Designing a minibinder against a putative Legionella anti-sigma-B factor antagonist

The surface that the binder covered was mostly helical, a stretch of small and hydrophobic side chains with charged residues along its edge. It belonged to a putative anti-sigma-B factor antagonist from Legionella, of which the sequence here may be one domain. The binder was a three-helix protein of 66 residues. None of the designs was made or assayed, and all structures and binding effects were computed.

Target sequence: MKINAFKPSSEMTFSTVQVDRERLVKYVRETTGDVIKLDLSEVTHCDSAGLALLIEAKRLSTQRSKVCQVEDMPKAVHALAEFCGVDGILNKNEINPM

Starting binder: MKDIDVENLSDEELRSELLKFVMNHFEMIIDDEEYLEKFESKVKKKLKKAHRRDLIAHIETLRKAA

Backbone model:
């Protein structure tokens, strides 16, 4: 059985992120496997609130001893993450890798 | 962010405004003070290394998303 991926809103921005956070918390709590998948294939806009959602997804997954995998990250999202210095955490399977 | 006057702010003032904007967003969503402190440090370090044209480009990017 495939693990159902969480898809944020196509606009991962200040205007959508609070609703998406509620959806994410529920998804992480209800997922029974060891992997949380974030599918960004439909994301068209992202601001720093959207980056915060991705960071929070990693944090919530680690709290439950799960690995968070980000899939299909658009180049624009990756560029914003690099500007903010948070690309390392978003490209890895665990928080604060050493 | 819509009221930032890029022509009249120094590079350091631009860095401060961008840091505040990003961290206001992070604080809304990330529910952990240790994470916030860590990522504030990372953002601040990145902004310190950025050239003025990069700072301005990122202000424009954040304006479009908002």
């Amino acid at each position: 059985m495939k693990i159902n991926a969480f898809k944020p809103s196509s606009e991962m921005t200040f205007s959508t992120v609070q609703v998406d956070r509620e959806r994410l918390v529920k998804y992480v709590r209800e997922t029974t496997g060891d992997v949380i998948k974030l599918d960004l294939s439909e994301v068209t806009h992202c601001d720093s609130a959207g980056l915060a959602l991705l960071i929070e997804a990693k944090r919530l997954s680690t709290q439950r001893s799960k690995v968070c995998q980000v899939e299909d990250m658009p180049k624009a999202v990756h560029a914003l993450a690099e500007f903010c210095g948070v690309d390392g955490i978003l490209n890895k399977n665990e928080i604060n890798p050493m | 962010m819509k009221d930032i006057d890029v022509e009249n702010l120094s590079d350091e003032e631009l860095r401060s405004e961008l840091l505040k904007f990003v961290m206001n967003h992070f604080e809304m969503i990330i529910d952990d003070e240790e994470y916030l402190e860590k990522f504030e440090s990372k953002v601040k370090k990145k902004l310190k290394k950025a050239h003025r044209r990069d700072l301005i480009a990122h202000i424009e990017t954040l304006r479009k998303a908002a």

In the starting model, the binder's first helix laid His25, Phe26 and Ile29 across the target's Phe14, Ser48, Ala49 and Ala52. The following loop passed the target's Glu56 and Arg59, the second helix ran from target Ile55 to the Phe83–Val86 segment, and the third reached target Phe83 and Asp47. Each round edited the best design so far, called the parent.

Round 1. Introducing Ile30Leu into the binder sharply decreased its predicted affinity. In the loop after the first helix, Ile30 had rested against target Ala52 and Ile55. Leucine kept Ile55 but traded Ala52 for Glu56, and the backbone of binder Asp31 lost its hydrogen bonds to target Glu56 and Arg59. The two side chains are isomers, so shape was the likely problem.

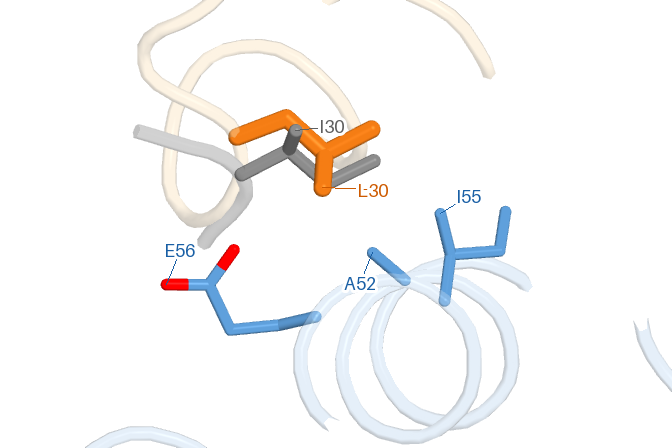
Ile30Leu beside target Ala52, Ile55 and Glu56, with the old side chain gray, the new one orange and target residues blue. Here and below, any dashes link polar atoms that lie close in one sampled model; a bond that most other predictions lack is treated as absent in the text.

Round 2. With Phe26Leu + Leu47Met, binding was expected to decrease relative to the parent. The smaller leucine in the first helix held target Ala52 and Ile55 but no longer reached Ser48 or Val86. Methionine, in the second helix, preserved the contact with target Phe83. The missing ring was a plausible cause, though neither edit was tried alone.

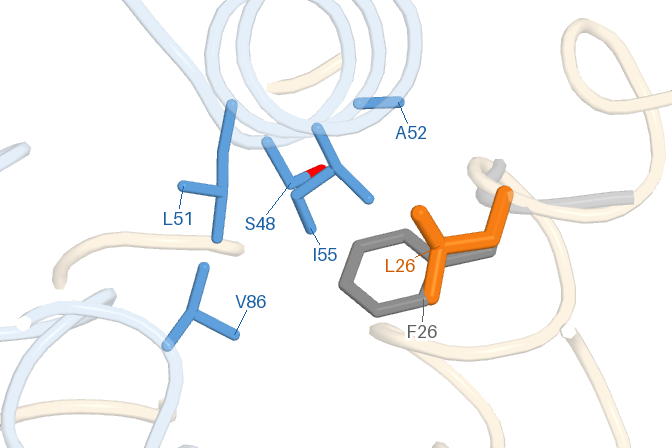
Phe26Leu among target Ser48, Leu51, Ala52, Ile55 and Val86.

Round 3. For the Asp32Glu + Leu47Arg variant, modelled binding deteriorated badly. The binder could not be placed reliably, leaving no new contacts to read. In the parent, loop residue Asp32 lay against target Arg59, and Leu47 against target Phe83. I would suspect the charge put into that hydrophobic contact before the lengthened acid, but the pair could not settle it.

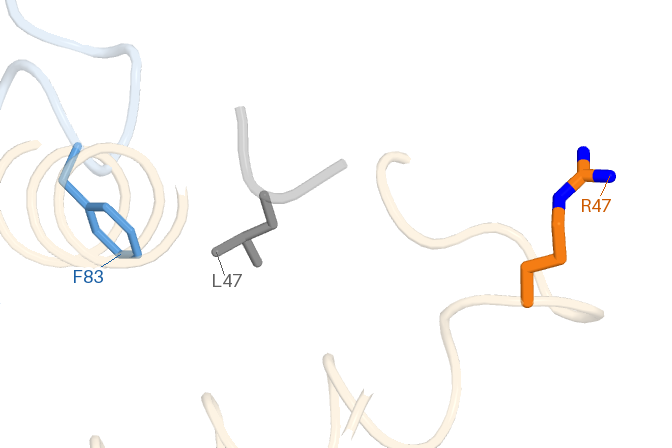
Leu47Arg near target Phe83, with the variant laid onto the parent's pose.

Round 4. For binding to the target, Ile30His was predicted to be strongly detrimental. Histidine retained target Ala52 and Ile55, and even hydrogen-bonded to Glu56 and the Ala52 backbone. However, binder Phe26 came away from target Ile55 and Val86, and the binder's Asp31 backbone again lost Glu56. As with leucine, replacing the β-branched isoleucine seemed to unsettle its neighbors, and new polar bonds did not compensate.

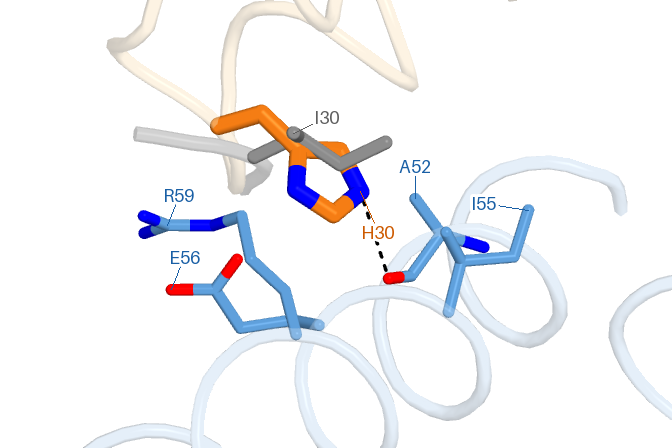
Ile30His with target Ala52, Ile55, Glu56 and Arg59.

Round 5. Introducing His25Trp + Ile29Glu greatly lowered the computed affinity, and no dependable complex emerged. Both sites were in the first helix. His25 had fitted against target Phe14, Ser48 and Ala49, hydrogen-bonding to Ser48 and the Ala49 backbone, while Ile29 had touched target Val17, Arg21, Ala52 and Glu56. An oversized ring at the first site or a partly buried acid at the second could have been responsible.

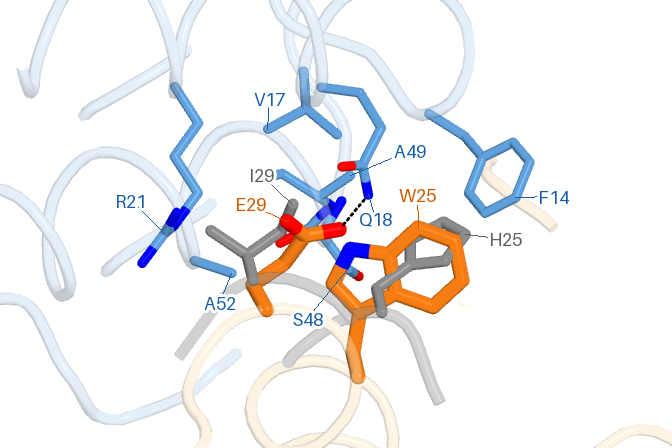
His25Trp + Ile29Glu facing target Phe14, Val17, Gln18, Arg21, Ser48, Ala49 and Ala52.

Round 6. With Ala65Glu, binding was expected to stay about level, and the parent was kept. At the end of the third helix, alanine had touched only target Asp47, whereas glutamate also reached Thr13 and His45. Contacts at such a peripheral, probably well-solvated site appeared to be worth little.

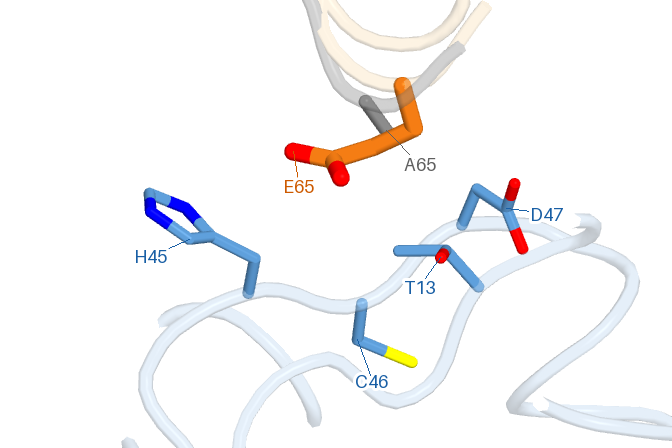
Ala65Glu near target Thr13, His45, Cys46 and Asp47.

Round 7. For the Val22Tyr variant, predicted binding deteriorated. Valine, in the first helix, had met target Ser48, and tyrosine extended further to Phe83 and Cys84. Meanwhile binder Phe26, one turn along, lost target Ser48, Ile55 and Val86. The larger residue apparently made its contacts by crowding out a well-seated neighbor.

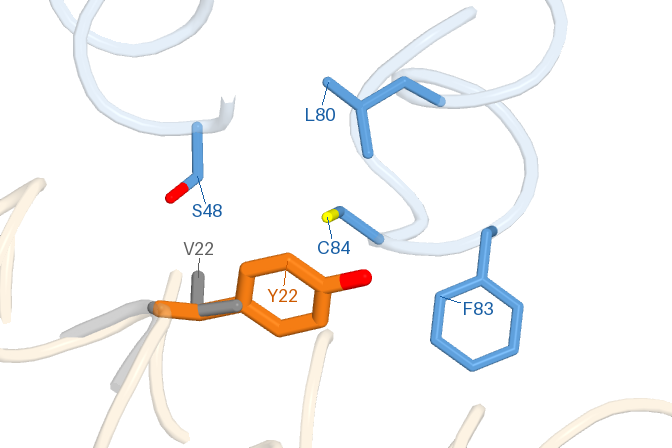
Val22Tyr with target Ser48, Leu80, Phe83 and Cys84.

Round 8. For binding, Lys46Gln was predicted to be beneficial, and the variant became the parent. Lysine, in the second helix, had simply leaned on target Phe83. Glutamine lay along Phe83, Cys84 and Gly85 and hydrogen-bonded to the backbone of target Glu82. Carbonyls near the end of a helix often lack partners, and a neutral amide probably served this one at less desolvation cost than a charged amine.

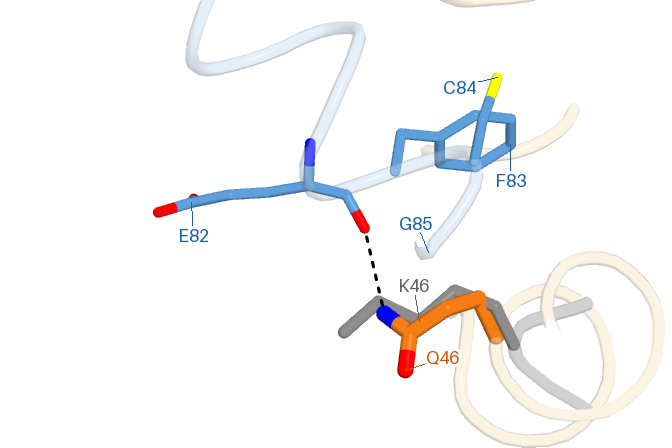
Lys46Gln against target Glu82, Phe83, Cys84 and Gly85.

Round 9. Introducing Leu47Phe increased the predicted affinity, and this edit was also carried forward. Leucine had touched target Phe83, and phenylalanine covered both Phe83 and Cys84. Nearby, binder Val43 gave up target Cys84 and binder Gln46 gave up Phe83, while further off binder Asp32 formed a salt bridge with target Arg59. An aromatic partner for Phe83 was the simplest explanation, although those shifts may have contributed.

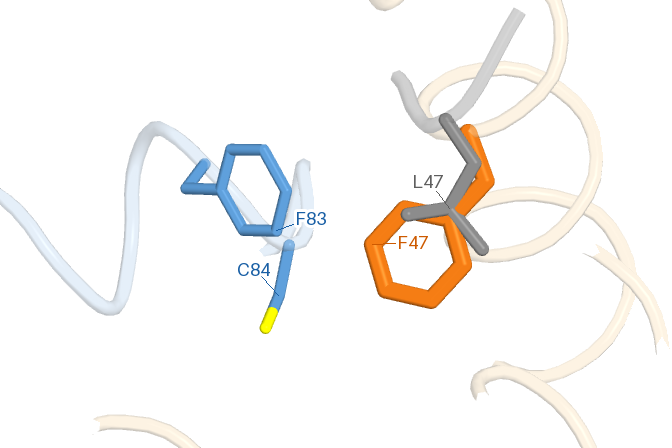
Leu47Phe beside target Phe83 and Cys84.

Round 10. With Glu34Ser, binding was expected to remain roughly that of the parent, and the edit was not retained. Glutamate, early in the second helix, had only grazed target Met98, and serine made no lasting contact. There was evidently little to lose here.

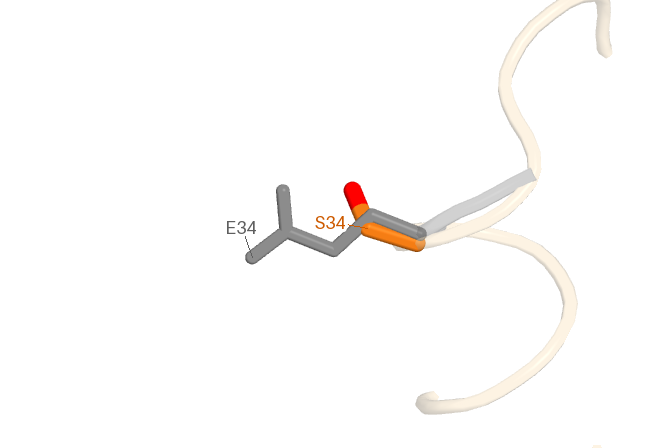
Glu34Ser, with no target residue close enough to be drawn.

Round 11. For the Asp32Ser + Val43Leu variant, modelled binding improved, making it the new parent. Serine stayed against target Arg59 without the salt bridge. In the second helix, valine had hardly reached target Cys84 and Val86, whereas the longer leucine settled onto Cys84, which binder Phe47 relinquished. Binder Leu18 and Ala50 also came against target Phe83. Better hydrophobic filling may have outweighed the lost ion pair, but neither edit could be credited separately.

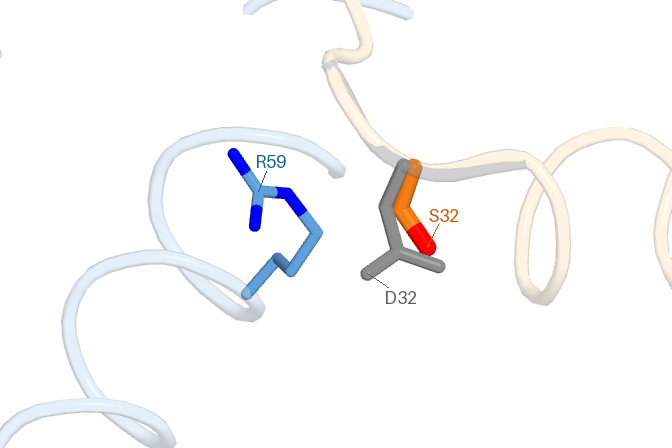
Asp32Ser next to target Arg59.

Round 12. For binding, Ile29Gln + Tyr35His was computed to be severely detrimental, and the model gave no trustworthy placement. Ile29 had covered target Val17 and Ala52, with its backbone hydrogen-bonded to Arg21. Tyr35, in the second helix, had spanned target Ile55, Arg59 and Met98. Both edits probably withdrew nonpolar surface from the interface, in shares that could not be separated.

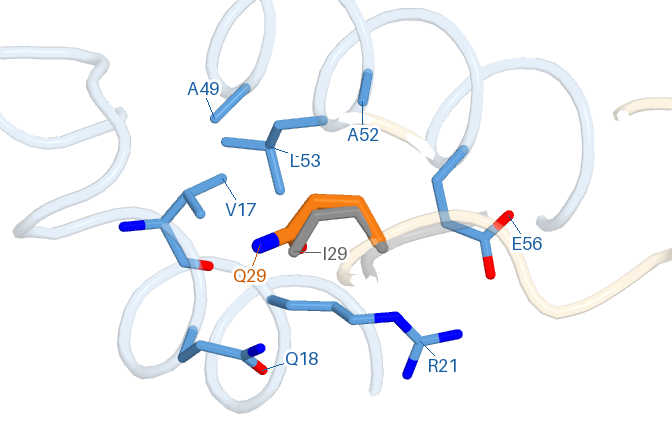
Ile29Gln laid onto the parent's pose, among target Val17, Gln18, Arg21, Ala49, Ala52, Leu53 and Glu56.

Round 13. Introducing Phe39Tyr + Leu43Tyr decreased the predicted affinity by a large margin. In the second helix, Tyr39 kept target Ile55, Val86 and Ile89 but lost Met98, and Tyr43 remained on target Cys84. Binder Gln46 lost its hydrogen bond to the target's Glu82 backbone, though binder Lys42 gained one to the Gly85 backbone. The added bulk and hydroxyls may have sat poorly on this hydrophobic patch.

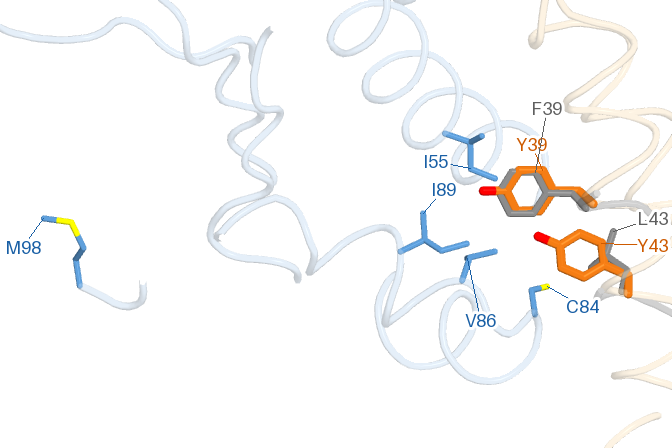
Phe39Tyr + Leu43Tyr over target Ile55, Cys84, Val86, Ile89 and Met98.

Round 14. With Asp54Asn + Leu62Asn, binding was expected to stay near the parent's level, so neither edit was adopted. Both lay in the third helix. Position 54 skimmed target Phe83 before and after, and position 62 lost only a marginal contact with target Ser48. These sites seemed to bear little of the load.

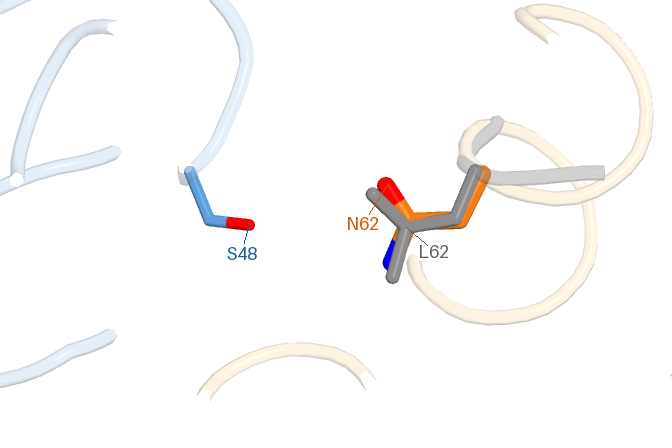
Leu62Asn near target Ser48.

Round 15. For the Phe47Asp variant, predicted binding deteriorated steeply. Phenylalanine had lain against target Phe83, but aspartate made no steady contact, and binder Gln46 slipped off target Cys84. A short carboxylate offers little to an aromatic ring and is costly to shield from water. Together with the gain from Leu47Phe and the loss in the arginine-containing pair, this suggested a preference for a large nonpolar residue.

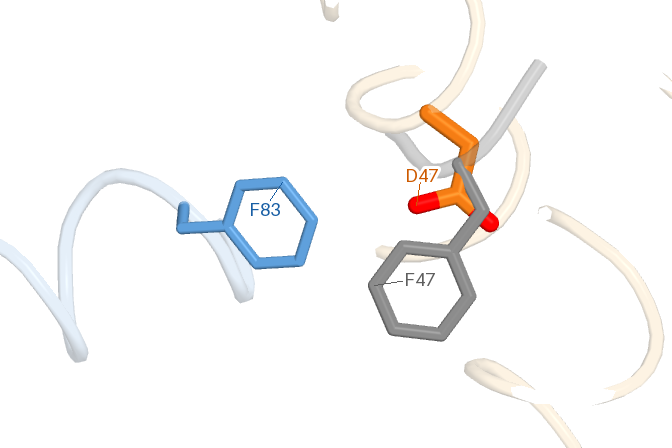
Phe47Asp opposite target Phe83.

Round 16. For binding, Ile29Lys was predicted to be highly detrimental, and again the binder found no reliable position. Lysine put a positive charge where isoleucine had covered target Val17 and Ala52, close to Arg21. This time position 29 had changed alone. Since the pairs containing glutamate and glutamine had fared similarly, losing the hydrophobic side chain was a likelier common cause than any particular charge.

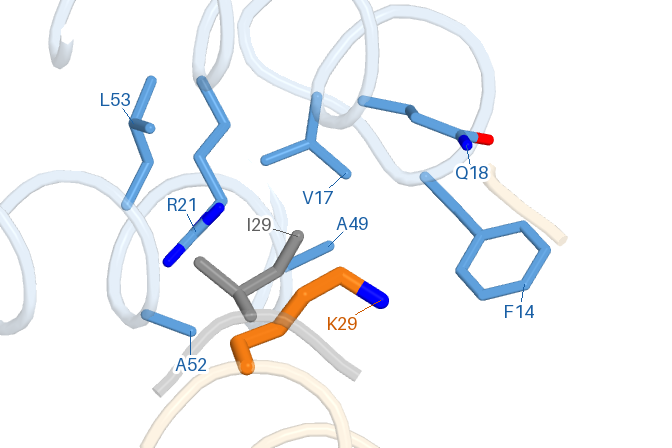
Ile29Lys among target Phe14, Val17, Gln18, Arg21, Ala49, Ala52 and Leu53.

Round 17. Introducing Met28Leu + Asp31Gly left the computed affinity essentially unchanged, and the parent stayed. Leucine, in the first helix, kept methionine's contact with target Phe14 and added Gln18. Glycine preserved the loop's backbone hydrogen bond to target Glu56 but not that to Arg59. Because Asp31 had bonded through its main chain, its side chain may have mattered little.

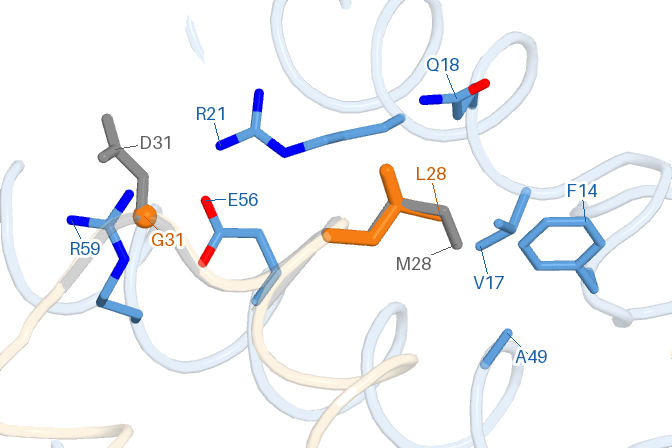
Met28Leu + Asp31Gly with target Phe14, Val17, Gln18, Arg21, Ala49, Glu56 and Arg59.

Round 18. With Met28Leu alone, binding was expected to stay about level with the parent, which was retained. Leucine again touched target Phe14 and Gln18, so either hydrophobic side chain seemed adequate. This also implied that the preceding pair had not concealed a sizeable gain cancelled by a loss.

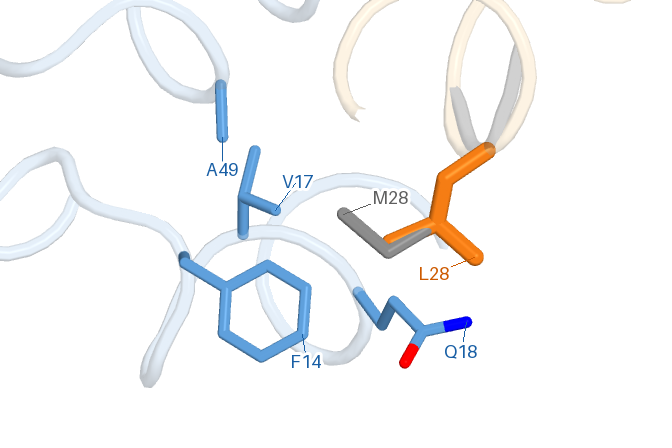
Met28Leu near target Phe14, Val17, Gln18 and Ala49.

Round 19. For the Phe39Ile variant, modelled binding persisted about unchanged, and the edit was not taken up. Isoleucine kept target Ile55 but lost Val86, Ile89 and Met98, and the binder's Asp31 backbone let go of target Arg59. Binder Phe26 picked up target Leu51 and binder Lys42 reached Ile89, which may have compensated. The contacts did not fully explain this tolerance.

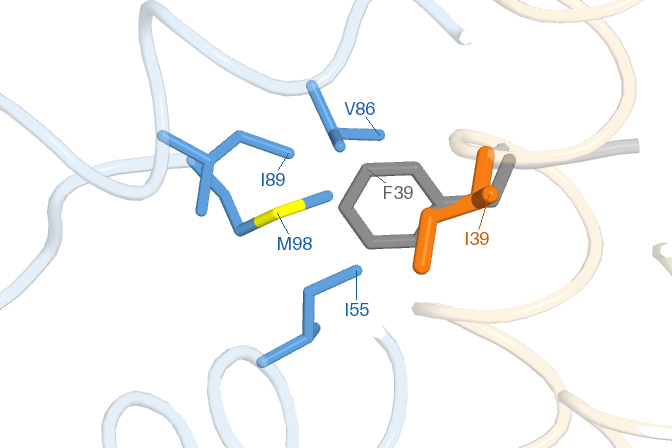
Phe39Ile with target Ile55, Val86, Ile89 and Met98.

The best design was the parent established in round 11, carrying Asp32Ser + Val43Leu + Lys46Gln + Leu47Phe. It was predicted to bind far better than the starting binder, with a confidently modelled interface.

Final binder: MKDIDVENLSDEELRSELLKFVMNHFEMIIDSEEYLEKFESKLKKQFKKAHRRDLIAHIETLRKAA

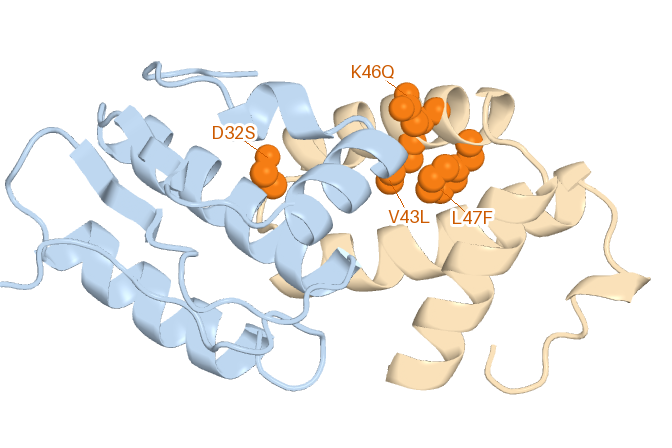
The whole final complex, with the target pale blue, the binder pale orange and side chains that differ from the start as orange spheres.

Taken together, the predictions favored a close hydrophobic fit over the target's Val17, Ala52 and Ile55. On the binder, that meant isoleucine at 29 and specifically isoleucine, among the residues tried, at 30, where it appeared to support the loop's backbone bond to target Glu56. His25, with its hydrogen bonds to target Ser48 and Ala49, along with Phe26 and Tyr35, also looked worth keeping, although each was changed only in a pair.

Around the target's Glu82–Gly85 segment, the predictions favored a binder glutamine at 46 to bond to the backbone and an aromatic ring at 47 against Phe83. Leucine at 43, on target Cys84, was favored in combination with serine at 32. Binder position 39 accepted either phenylalanine or isoleucine, position 28 either methionine or leucine, and positions 31, 34, 54, 62 and 65 tolerated the changes tried.

The models argued against polar or charged side chains at binder position 29, charge at 47, a bulky ring at 22, and tyrosines at 39 and 43 together. Extra contacts were not enough to improve predicted binding when they lay at the rim or displaced a well-fitted neighbor.